A nanobody against a DUF2203 family protein

The surface in question was mostly helical, bordered by loops and the N-terminus, with charged and hydrophobic side chains interspersed. It belonged to the target, a DUF2203 family protein from a Chloroflexota bacterium, and the binder was a 112-residue nanobody.

Target sequence: MPSDLASRIERFAEMAEDLEAYLDERAELVELFIRRELIEDALRAGAELAAADRARLDAADAKLLRRRRRLLRRFPELFEDRPADVPRVYWWWYLDEGPRVREEPVAGAKER

Starting nanobody: EVQLVESGGGLVQAGGSLRLSCVASGIPVRLSALAWYRQPPGNERDWVATIILRITNYADSVKGRFTVSRDNAKNTLYLQMNSLEPEDTATYYCWDKIDDIWGQGTLVTVSS

In silico complex, binder last:
Amino acid sequence: MPSDLASRIERFAEMAEDLEAYLDERAELVELFIRRELIEDALRAGAELAAADRARLDAADAKLLRRRRRLLRRFPELFEDRPADVPRVYWWWYLDEGPRVREEPVAGAKER
Amino acid sequence: EVQLVESGGGLVQAGGSLRLSCVASGIPVRLSALAWYRQPPGNERDWVATIILRITNYADSVKGRFTVSRDNAKNTLYLQMNSLEPEDTATYYCWDKIDDIWGQGTLVTVSS
């Protein structure tokens, strides 16, 4: 039963690692987004992550962002039919809004 | 902990209608990947319908006759079954794909 936070991150990362193989249908991308939301909700509620799990999550998020344009081209209706009241903290729902969806915290503003 | 409880099964005449309910706890059905399956007597469990957010999919054998929906306020998944046929006789199960949790099932018997 993969119901703890680490298991959820592992499953999310598996799906993100091979997006083309797992995202044949729009429903599968929605499933990926739901799994990511459950992770975010746990973190917002104060759950702690081991460093390895944090790294895995960060890599999966980066993969999703890197594939943004492909996802928009393949599943435009997903973003057009986005639930009306999804909080902006769930940035994966807002990939259609361009490069500022996450304020590119990873892409350009990395602390050095 | 996630729990799913089905109800609404019973005996119904061919051509009739029945509405099954699946009450969820431990997950918000609003953002869940939920499905209905059925197991005819002496046979394997067959997929019936899936709902993920607003995306619904149906097995060919039930398209046009069955409708899956949910009531987020009651945290409940529904299966509306119309134009029932004896071949629809089965135990119907609710399934949560995210956590791989099954309900106990509810029996539907369609008599000719």
């Amino acid at each position: 039963m993969p119901s703890d936070l680490a298991s959820r991150i592992e499953r999310f990362a598996e799906m993100a690692e091979d997006l083309e193989a797992y995202l044949d249908e729009r429903a599968e991308l929605v499933e990926l987004f739901i799994r990511r939301e459950l992770i975010e909700d746990a973190l917002r509620a104060g759950a702690e992550l081991a460093a390895a799990d944090r790294a895995r999550l960060d890599a999966a998020d980066a993969k999703l962002l890197r594939r943004r344009r492909r996802l928009l081209r393949r599943f435009p209706e997903l973003f057009e039919d986005r639930p009306a009241d999804v909080p902006r903290v769930y940035w994966w729902w807002y990939l259609d809004e361009g490069p500022r969806v996450r304020e590119e915290p990873v892409a350009g503003a990395k602390e050095r | 902990e996630v729990q799913l409880v089905e109800s609404g099964g019973g005996l119904v005449q061919a051509g009739g209608s029945l509405r099954l309910s699946c009450v969820a706890s431990g997950i918000p059905v609003r953002l869940s990947a939920l499905a209905w399956y059925r197991q005819p007597p002496g046979n394997e469990r067959d997929w019936v319908a899936t709902i993920i957010l607003r995306i619904t999919n149906y097995a060919d054998s039930v398209k046009g006759r069955f409708t899956v929906s949910r009531d987020n306020a009651k945290n409940t998944l529904y299966l509306q079954m119309n134009s029932l046929e004896p071949e629809d006789t089965a135990t119907y199960y609710c399934w949560d794909k995210i956590d791989d949790i099954w309900g106990q099932g509810t029996l539907v018997t369609v008599s000719s």

All structures and outcomes here were computed, not measured, with each effect judged by comparing predicted interfaces. Residues are numbered sequentially along each chain, without an antibody numbering scheme, and every replacement was in the binder. The starting design, which could not be placed reliably on the target, served as the first running best.

Round 1. I52R and L53V put a charge and a smaller branched side chain into CDR2, where neither old residue had assignable contacts. The pair was disfavored by the calculation. The variant also lacked a reliable placement, so no contact explained the result.

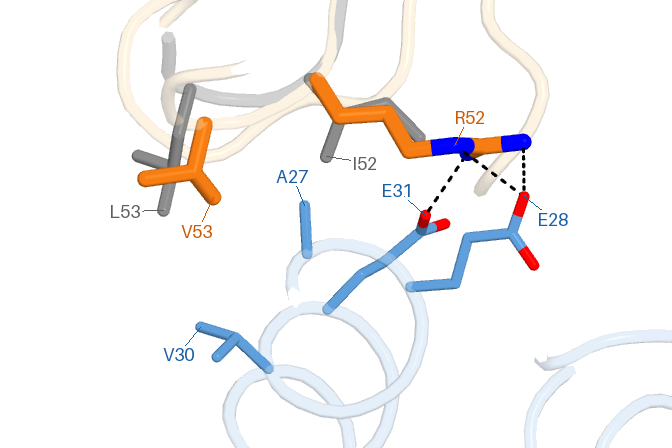
I52R and L53V near target Ala27, Glu28, Val30 and Glu31, with the old binder laid onto the new pose, old side chains gray, new ones orange and target residues blue. In every panel, a dashed line is a polar contact in that particular model; the description keeps to bonds found in a majority of the models.

Round 2. I52P in CDR2 and I98K in CDR3 replaced two isoleucines of the starting design, neither with known partners. The variant was predicted to bind worse. Proline restricts a loop and lysine adds charge, but with the pose still uncertain, neither could be blamed.

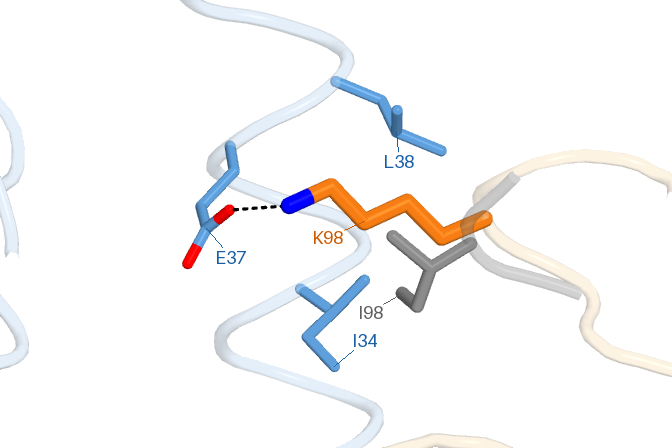
I98K near target Ile34, Glu37 and Leu38, with the old binder laid onto the new pose.

Round 3. L31E made CDR1 more acidic and K97Y exchanged a CDR3 charge for an aromatic ring, again at positions without defined contacts. Together they were expected to hurt. No dependable interface emerged to show why.

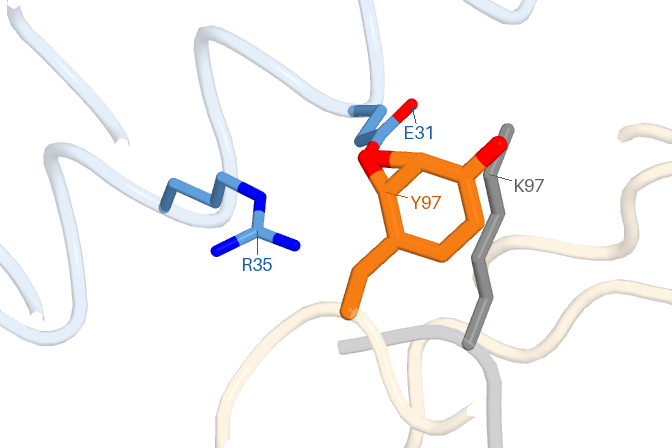
K97Y with target Glu31 and Arg35.

Round 4. D99W and I101T redistributed bulk within CDR3, whose position on the target was unknown. This was predicted to be deleterious. The binding mode remained unresolved, leaving the cause open.

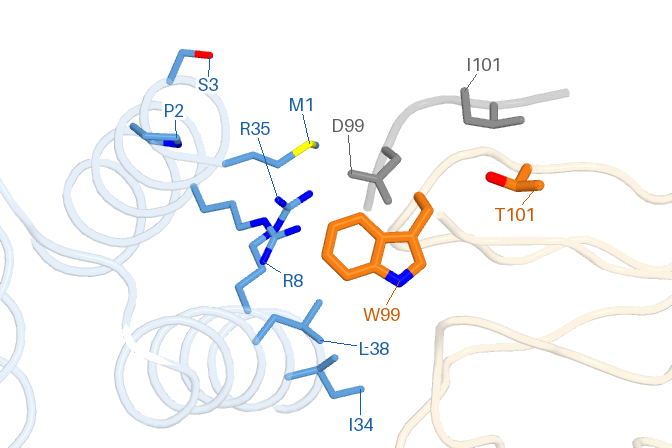
D99W and I101T with target Met1, Pro2, Ser3, Arg8, Ile34, Arg35 and Leu38.

Round 5. K97A and I101T trimmed two CDR3 side chains that had no established partners. The calculation disfavored them, once more without a trustworthy pose to interpret. The starting design remained the running best.

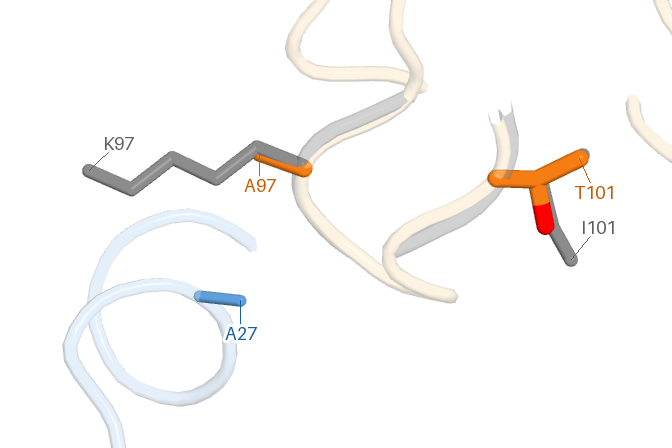
K97A and I101T with target Ala27, the old binder laid onto the new pose.

Round 6. L31Q and A33R made two nonpolar CDR1 positions polar; neither had yet had definable contacts. The variant was predicted to bind far better and became the running best. A credible pose appeared, in which binder Gln31 hydrogen-bonded to target Glu37 and Asp41 and rested against Leu38. Binder Arg33 formed salt bridges with target Glu28 and Glu31, also packing against Ala27 and Glu31. Long hydrogen-bond donors probably suited this row of carboxylates, though the credit could not be divided between them.

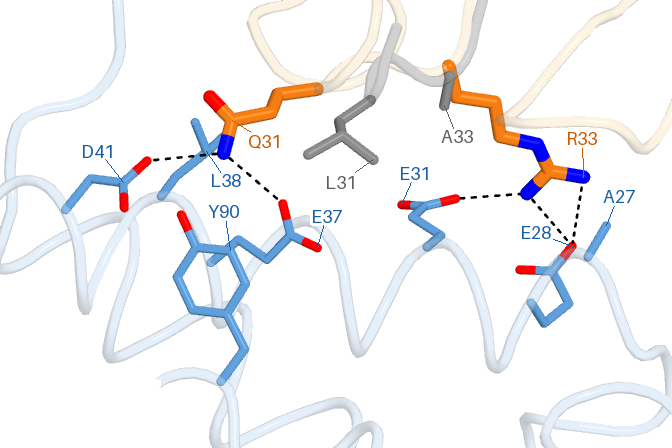
L31Q and A33R with target Ala27, Glu28, Glu31, Glu37, Leu38 and Asp41.

Round 7. Q31N shortened the amide that reached target Glu37 and Asp41, while R54F removed a CDR2 arginine bonded to the backbone of target Asp81. The pair was strongly disfavored by the calculation. Binder Asn31 kept target Glu37 and Leu38 but lost Asp41, and binder Phe54 only grazed target Arg26, Leu78 and Pro83. Asparagine was plausibly too short, although the poorly packed ring may have contributed.

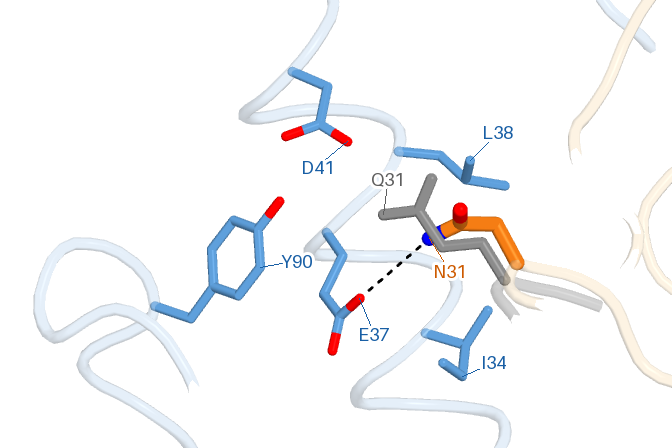
Q31N with target Ile34, Glu37, Leu38, Asp41 and Tyr90.

Round 8. Q31L removed the amide bonded to target Glu37 and Asp41, and D99F replaced a CDR3 aspartate that lay against target Pro2 and paired with Arg8. These were expected to hurt greatly. The pose became unreliable, perhaps because neither nonpolar side chain could satisfy the charged partners left behind.

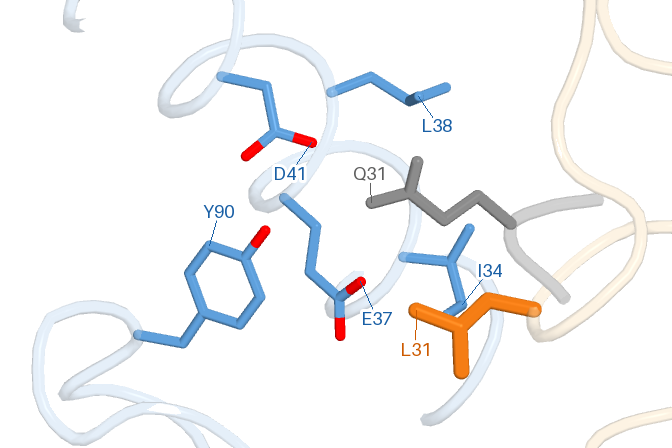
Q31L with target Glu37, Leu38 and Asp41, the variant laid onto the earlier design's pose.

Round 9. P28K changed a CDR1 proline with no persistent target contact, and R54N replaced the arginine bonded to the backbone of target Asp81. The combination was predicted to be beneficial, and both were carried forward. Neither new residue held a steady contact, so the interface did not explain the gain. The bond to target Asp81 was evidently dispensable here, making its loss a less likely culprit in round 7.

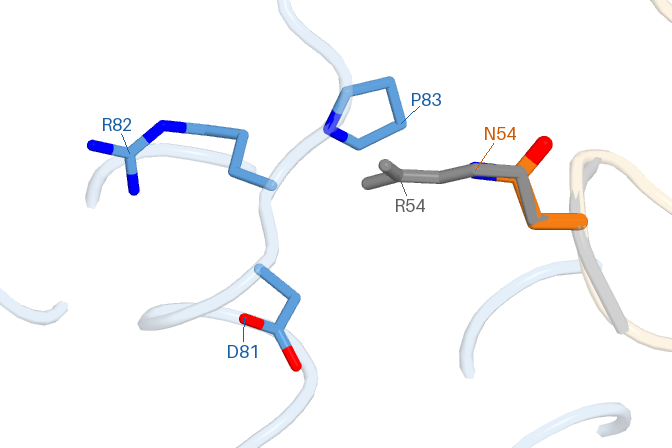
R54N with target Asp81, Arg82 and Pro83.

Round 10. R33L removed the arginine paired with target Glu28 and Glu31, and I55S replaced a CDR2 isoleucine lying on target Arg26, Ala27 and Val30. The variant was predicted to bind worse than the running best. Binder Leu33 packed against target Glu31 and Ile34, binder Ser55 hydrogen-bonded to target Arg26, and binder Ile98 lost its hold on target Glu31. Binder Lys97 was no longer close to target Arg11 and Arg35, but any relief of repulsion apparently failed to offset the lost salt bridges and packing.

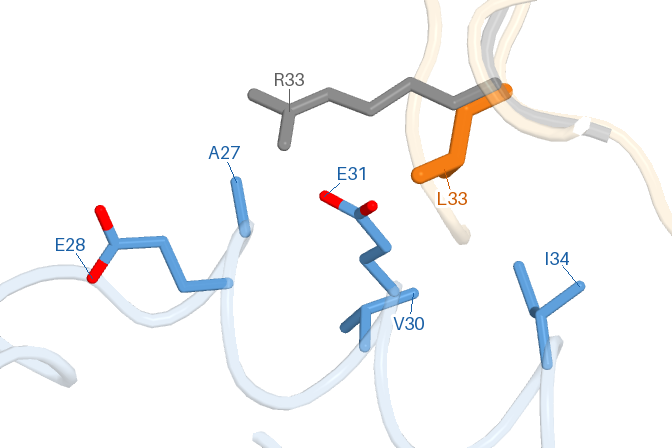
R33L with target Ala27, Glu28, Val30, Glu31 and Ile34.

Round 11. V29L and S32R enlarged two CDR1 residues; the valine had no lasting contact, and the serine just brushed target Ile34. The calculation favored the pair, and this design became the running best. Binder Leu29 still made no steady contact, binder Arg32 sat near the like charge of target Arg8, and binder Ile55 came off target Val30. None of this accounted for the improvement, which may have been indirect.

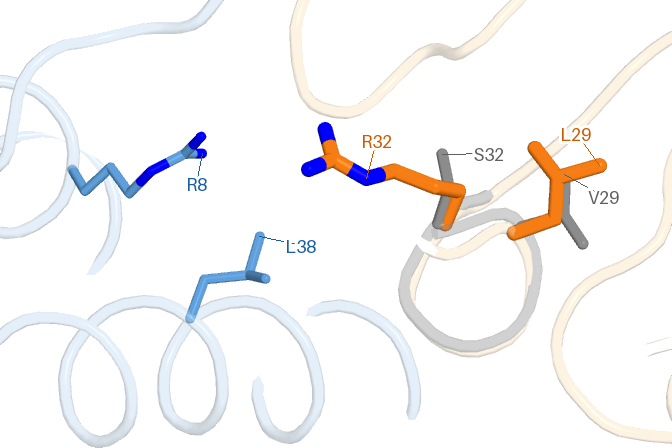
S32R and V29L with target Arg8 and Leu38.

Round 12. L53W enlarged a leucine nestled against target Val30, Ile34 and Trp93. D99W replaced the aspartate that touched target Pro2, hydrogen-bonded to the side chain and backbone of Ser3, and paired with Arg8. The variant was predicted to bind far worse and could no longer be placed reliably. Crowding of the hydrophobic patch, loss of the polar anchor, or both could have been responsible.

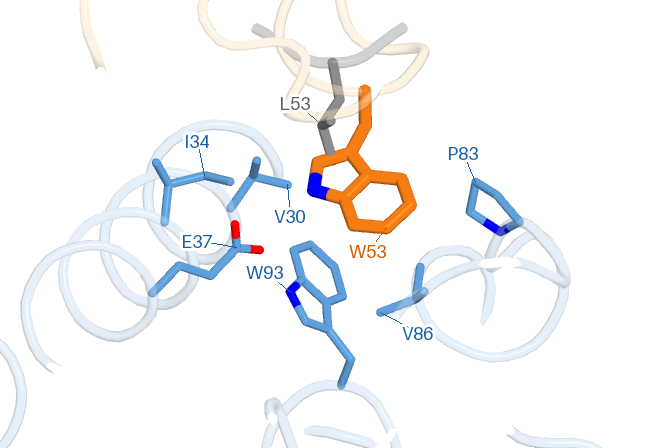
L53W with target Val30, Ile34, Glu37, Pro83, Val86 and Trp93.

Round 13. L53F put a ring in place of the leucine on target Val30, Ile34 and Trp93, while I98T shrank a CDR3 isoleucine packed against target Glu31 and Arg35. The pair was predicted to be strongly deleterious, and no dependable pose remained. A rigid ring may have fitted less well than leucine, and threonine offered less surface to the aliphatic stems of those charged residues.

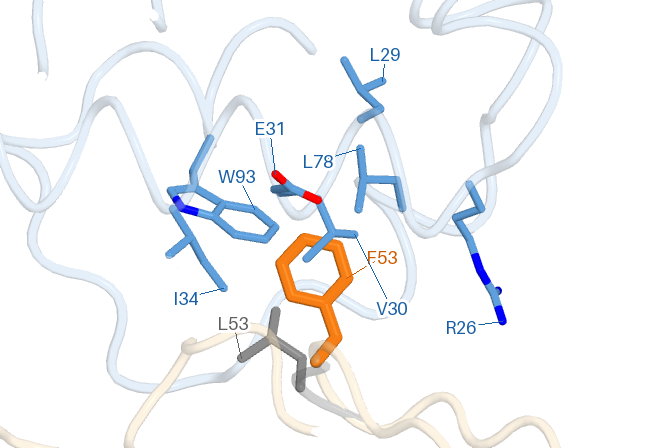
L53F with target Val30, Ile34, Leu78 and Trp93, the variant laid onto the earlier design's pose.

Round 14. R33K changed the cation paired with target Glu28 and Glu31, and L53G removed the side chain covering target Val30, Ile34 and Trp93. They were expected to hurt. The pose survived, but binder Lys33 paired only with target Glu31, and binder Gly53 scarcely reached target Val30 and Ile34. Lysine's compact amine probably could not span the acids as arginine had, while glycine left the patch largely uncovered.

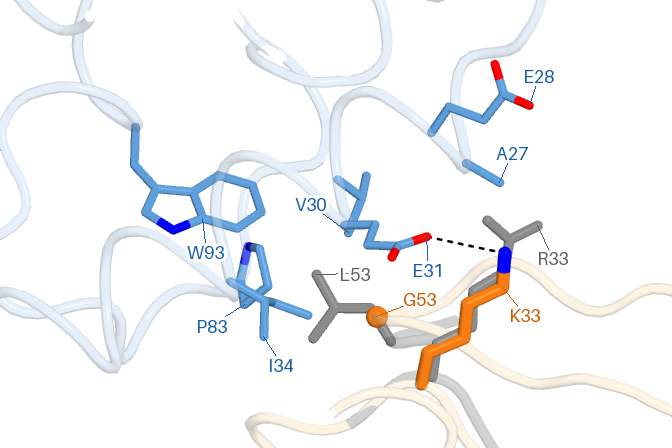
L53G and R33K with target Glu28, Val30, Glu31, Ile34 and Trp93.

Round 15. Q31M replaced the glutamine bonded to target Glu37 and Asp41, alongside R33K at the position bridging target Glu28 and Glu31. This variant was predicted to bind much worse. Binder Met31 lay against target Ile34 and Glu37 without hydrogen bonds, binder Lys33 kept only target Glu31, and binder Ile98 lost its packing there. Since R33K was shared with round 14, giving up the amide appeared costlier than giving up the leucine, suggesting that length alone was insufficient at binder position 31.

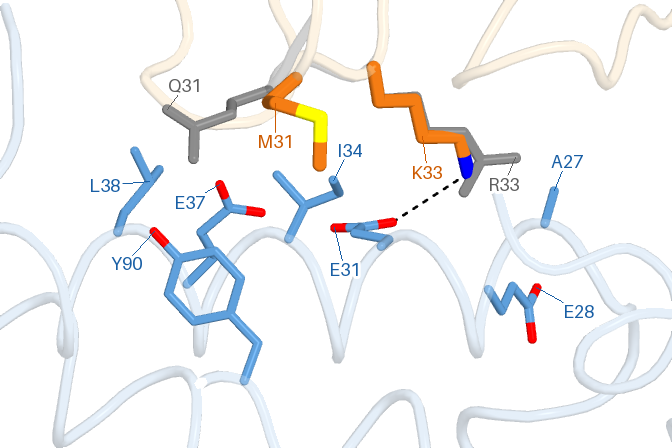
Q31M and R33K with target Glu28, Glu31, Ile34, Glu37 and Leu38.

Round 16. R33H replaced the arginine paired with target Glu28 and Glu31, and I101L reshaped a CDR3 residue that only skimmed target Met1. The pair was predicted to be neutral and was not carried forward. Binder His33 hydrogen-bonded to target Glu31, and binder Leu101 packed against target Met1. In CDR2, Ile55 regained target Val30 while Ile52 lost target Ile34. Either a hydrogen bond was an adequate substitute for the salt bridges, or the new packing compensated.

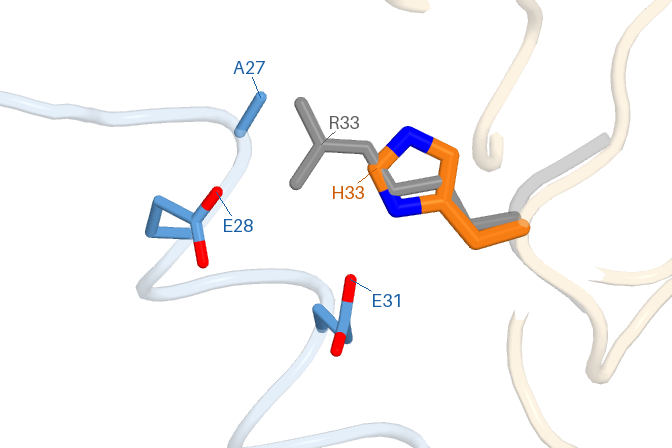
R33H with target Ala27, Glu28 and Glu31.

Round 17. Q31L and R33V replaced the CDR1 residues engaging target Glu37 and Asp41, and Glu28 and Glu31, respectively. The calculation disfavored this heavily. Binder Leu31 packed against target Glu37 and Leu38, and binder Val33 against target Glu31, which binder Ile98 no longer touched. The likely cost was covering carboxylates without offering them polar partners.

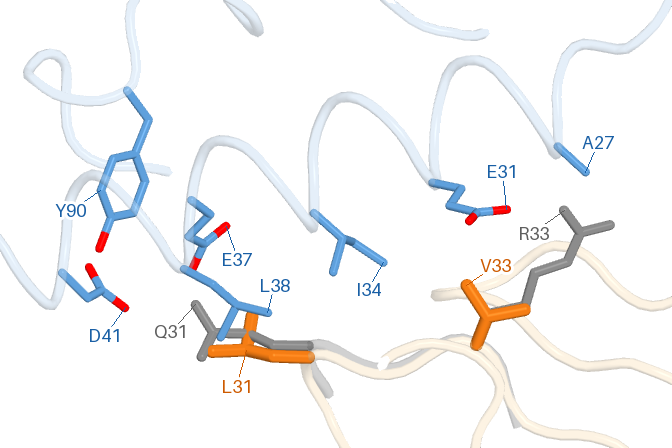
Q31L and R33V with target Ala27, Glu31, Glu37, Leu38 and Asp41.

Round 18. L53R introduced a charge where leucine met target Val30, Ile34 and Trp93, and D99S shortened the aspartate engaging target Pro2, Ser3 and Arg8. The pair was expected to hurt severely, and the placement became uncertain. Arginine probably suited the hydrophobic patch poorly, and serine could not supply a salt bridge.

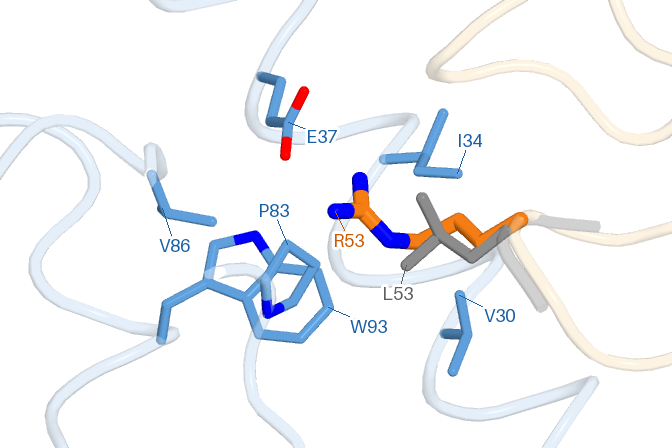
L53R with target Val30, Ile34 and Trp93, the variant laid onto the earlier design's pose.

Round 19. Q31L removed the amide bonded to target Glu37 and Asp41, and I52Y enlarged an isoleucine seated among target Ala27, Val30, Glu31 and Ile34. The variant was predicted to bind far worse and had no reliable pose. Tyrosine may have crowded the helix, but Q31L had already accompanied large losses, so its own effect remained unclear.

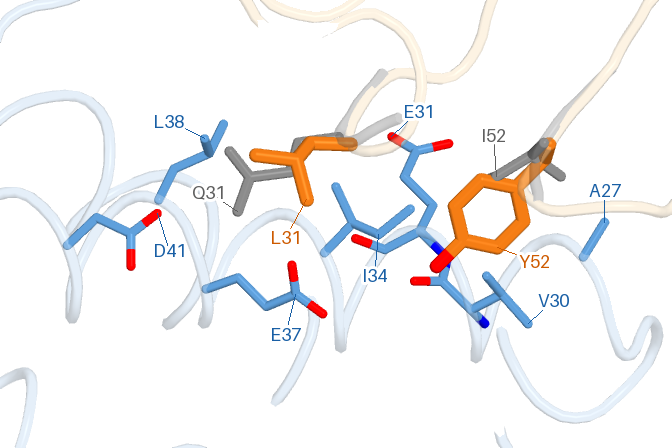
I52Y and Q31L with target Ala27, Val30, Glu31, Ile34, Glu37 and Asp41, the variant laid onto the earlier design's pose.

The best design overall was that of round 11, carrying P28K, V29L, L31Q, S32R, A33R and R54N. It had a confidently modelled interface and was predicted to bind far better than the start.

Final nanobody: EVQLVESGGGLVQAGGSLRLSCVASGIKLRQRRLAWYRQPPGNERDWVATIILNITNYADSVKGRFTVSRDNAKNTLYLQMNSLEPEDTATYYCWDKIDDIWGQGTLVTVSS

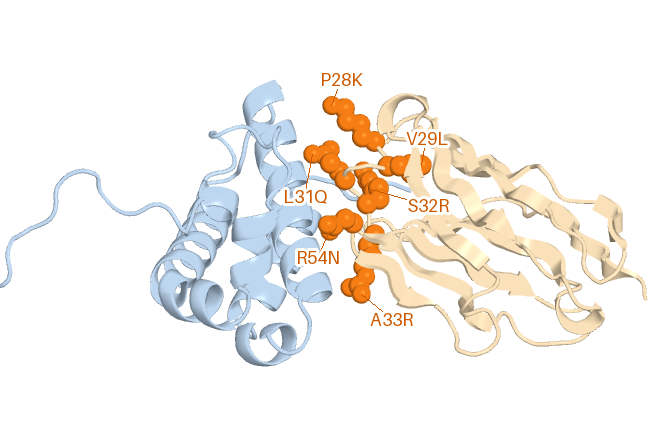
The whole final complex, with the target pale blue, the binder pale orange and side chains that differ from the start as orange spheres.

Because replacements always came in pairs, preferences at single positions remain inferences. Above all, the predictions favored polar CDR1 partners for the target's acidic helix face. Glutamine at binder position 31 had the reach and donor chemistry for target Glu37 and Asp41. Arginine at binder position 33 spanned target Glu28 and Glu31, with histidine a possible alternative when accompanied by I101L. Binder Arg30 and Lys97 added salt bridges to target Glu37 and Glu31, respectively.

Beside those acids, the predictions favored medium-sized aliphatic side chains: binder Ile52, Leu53 and Ile55 over the patch formed by target Ala27, Val30, Ile34 and Trp93, and binder Ile98 against target Glu31 and Arg35. They also favored keeping aspartate at binder position 99 to meet target Ser3 and Arg8. The combinations to avoid, by these calculations, were those with a shorter or nonpolar residue at binder position 31, an aliphatic one at 33, a ring or charge at 52 or 53, glycine at 53, or an uncharged residue at 99.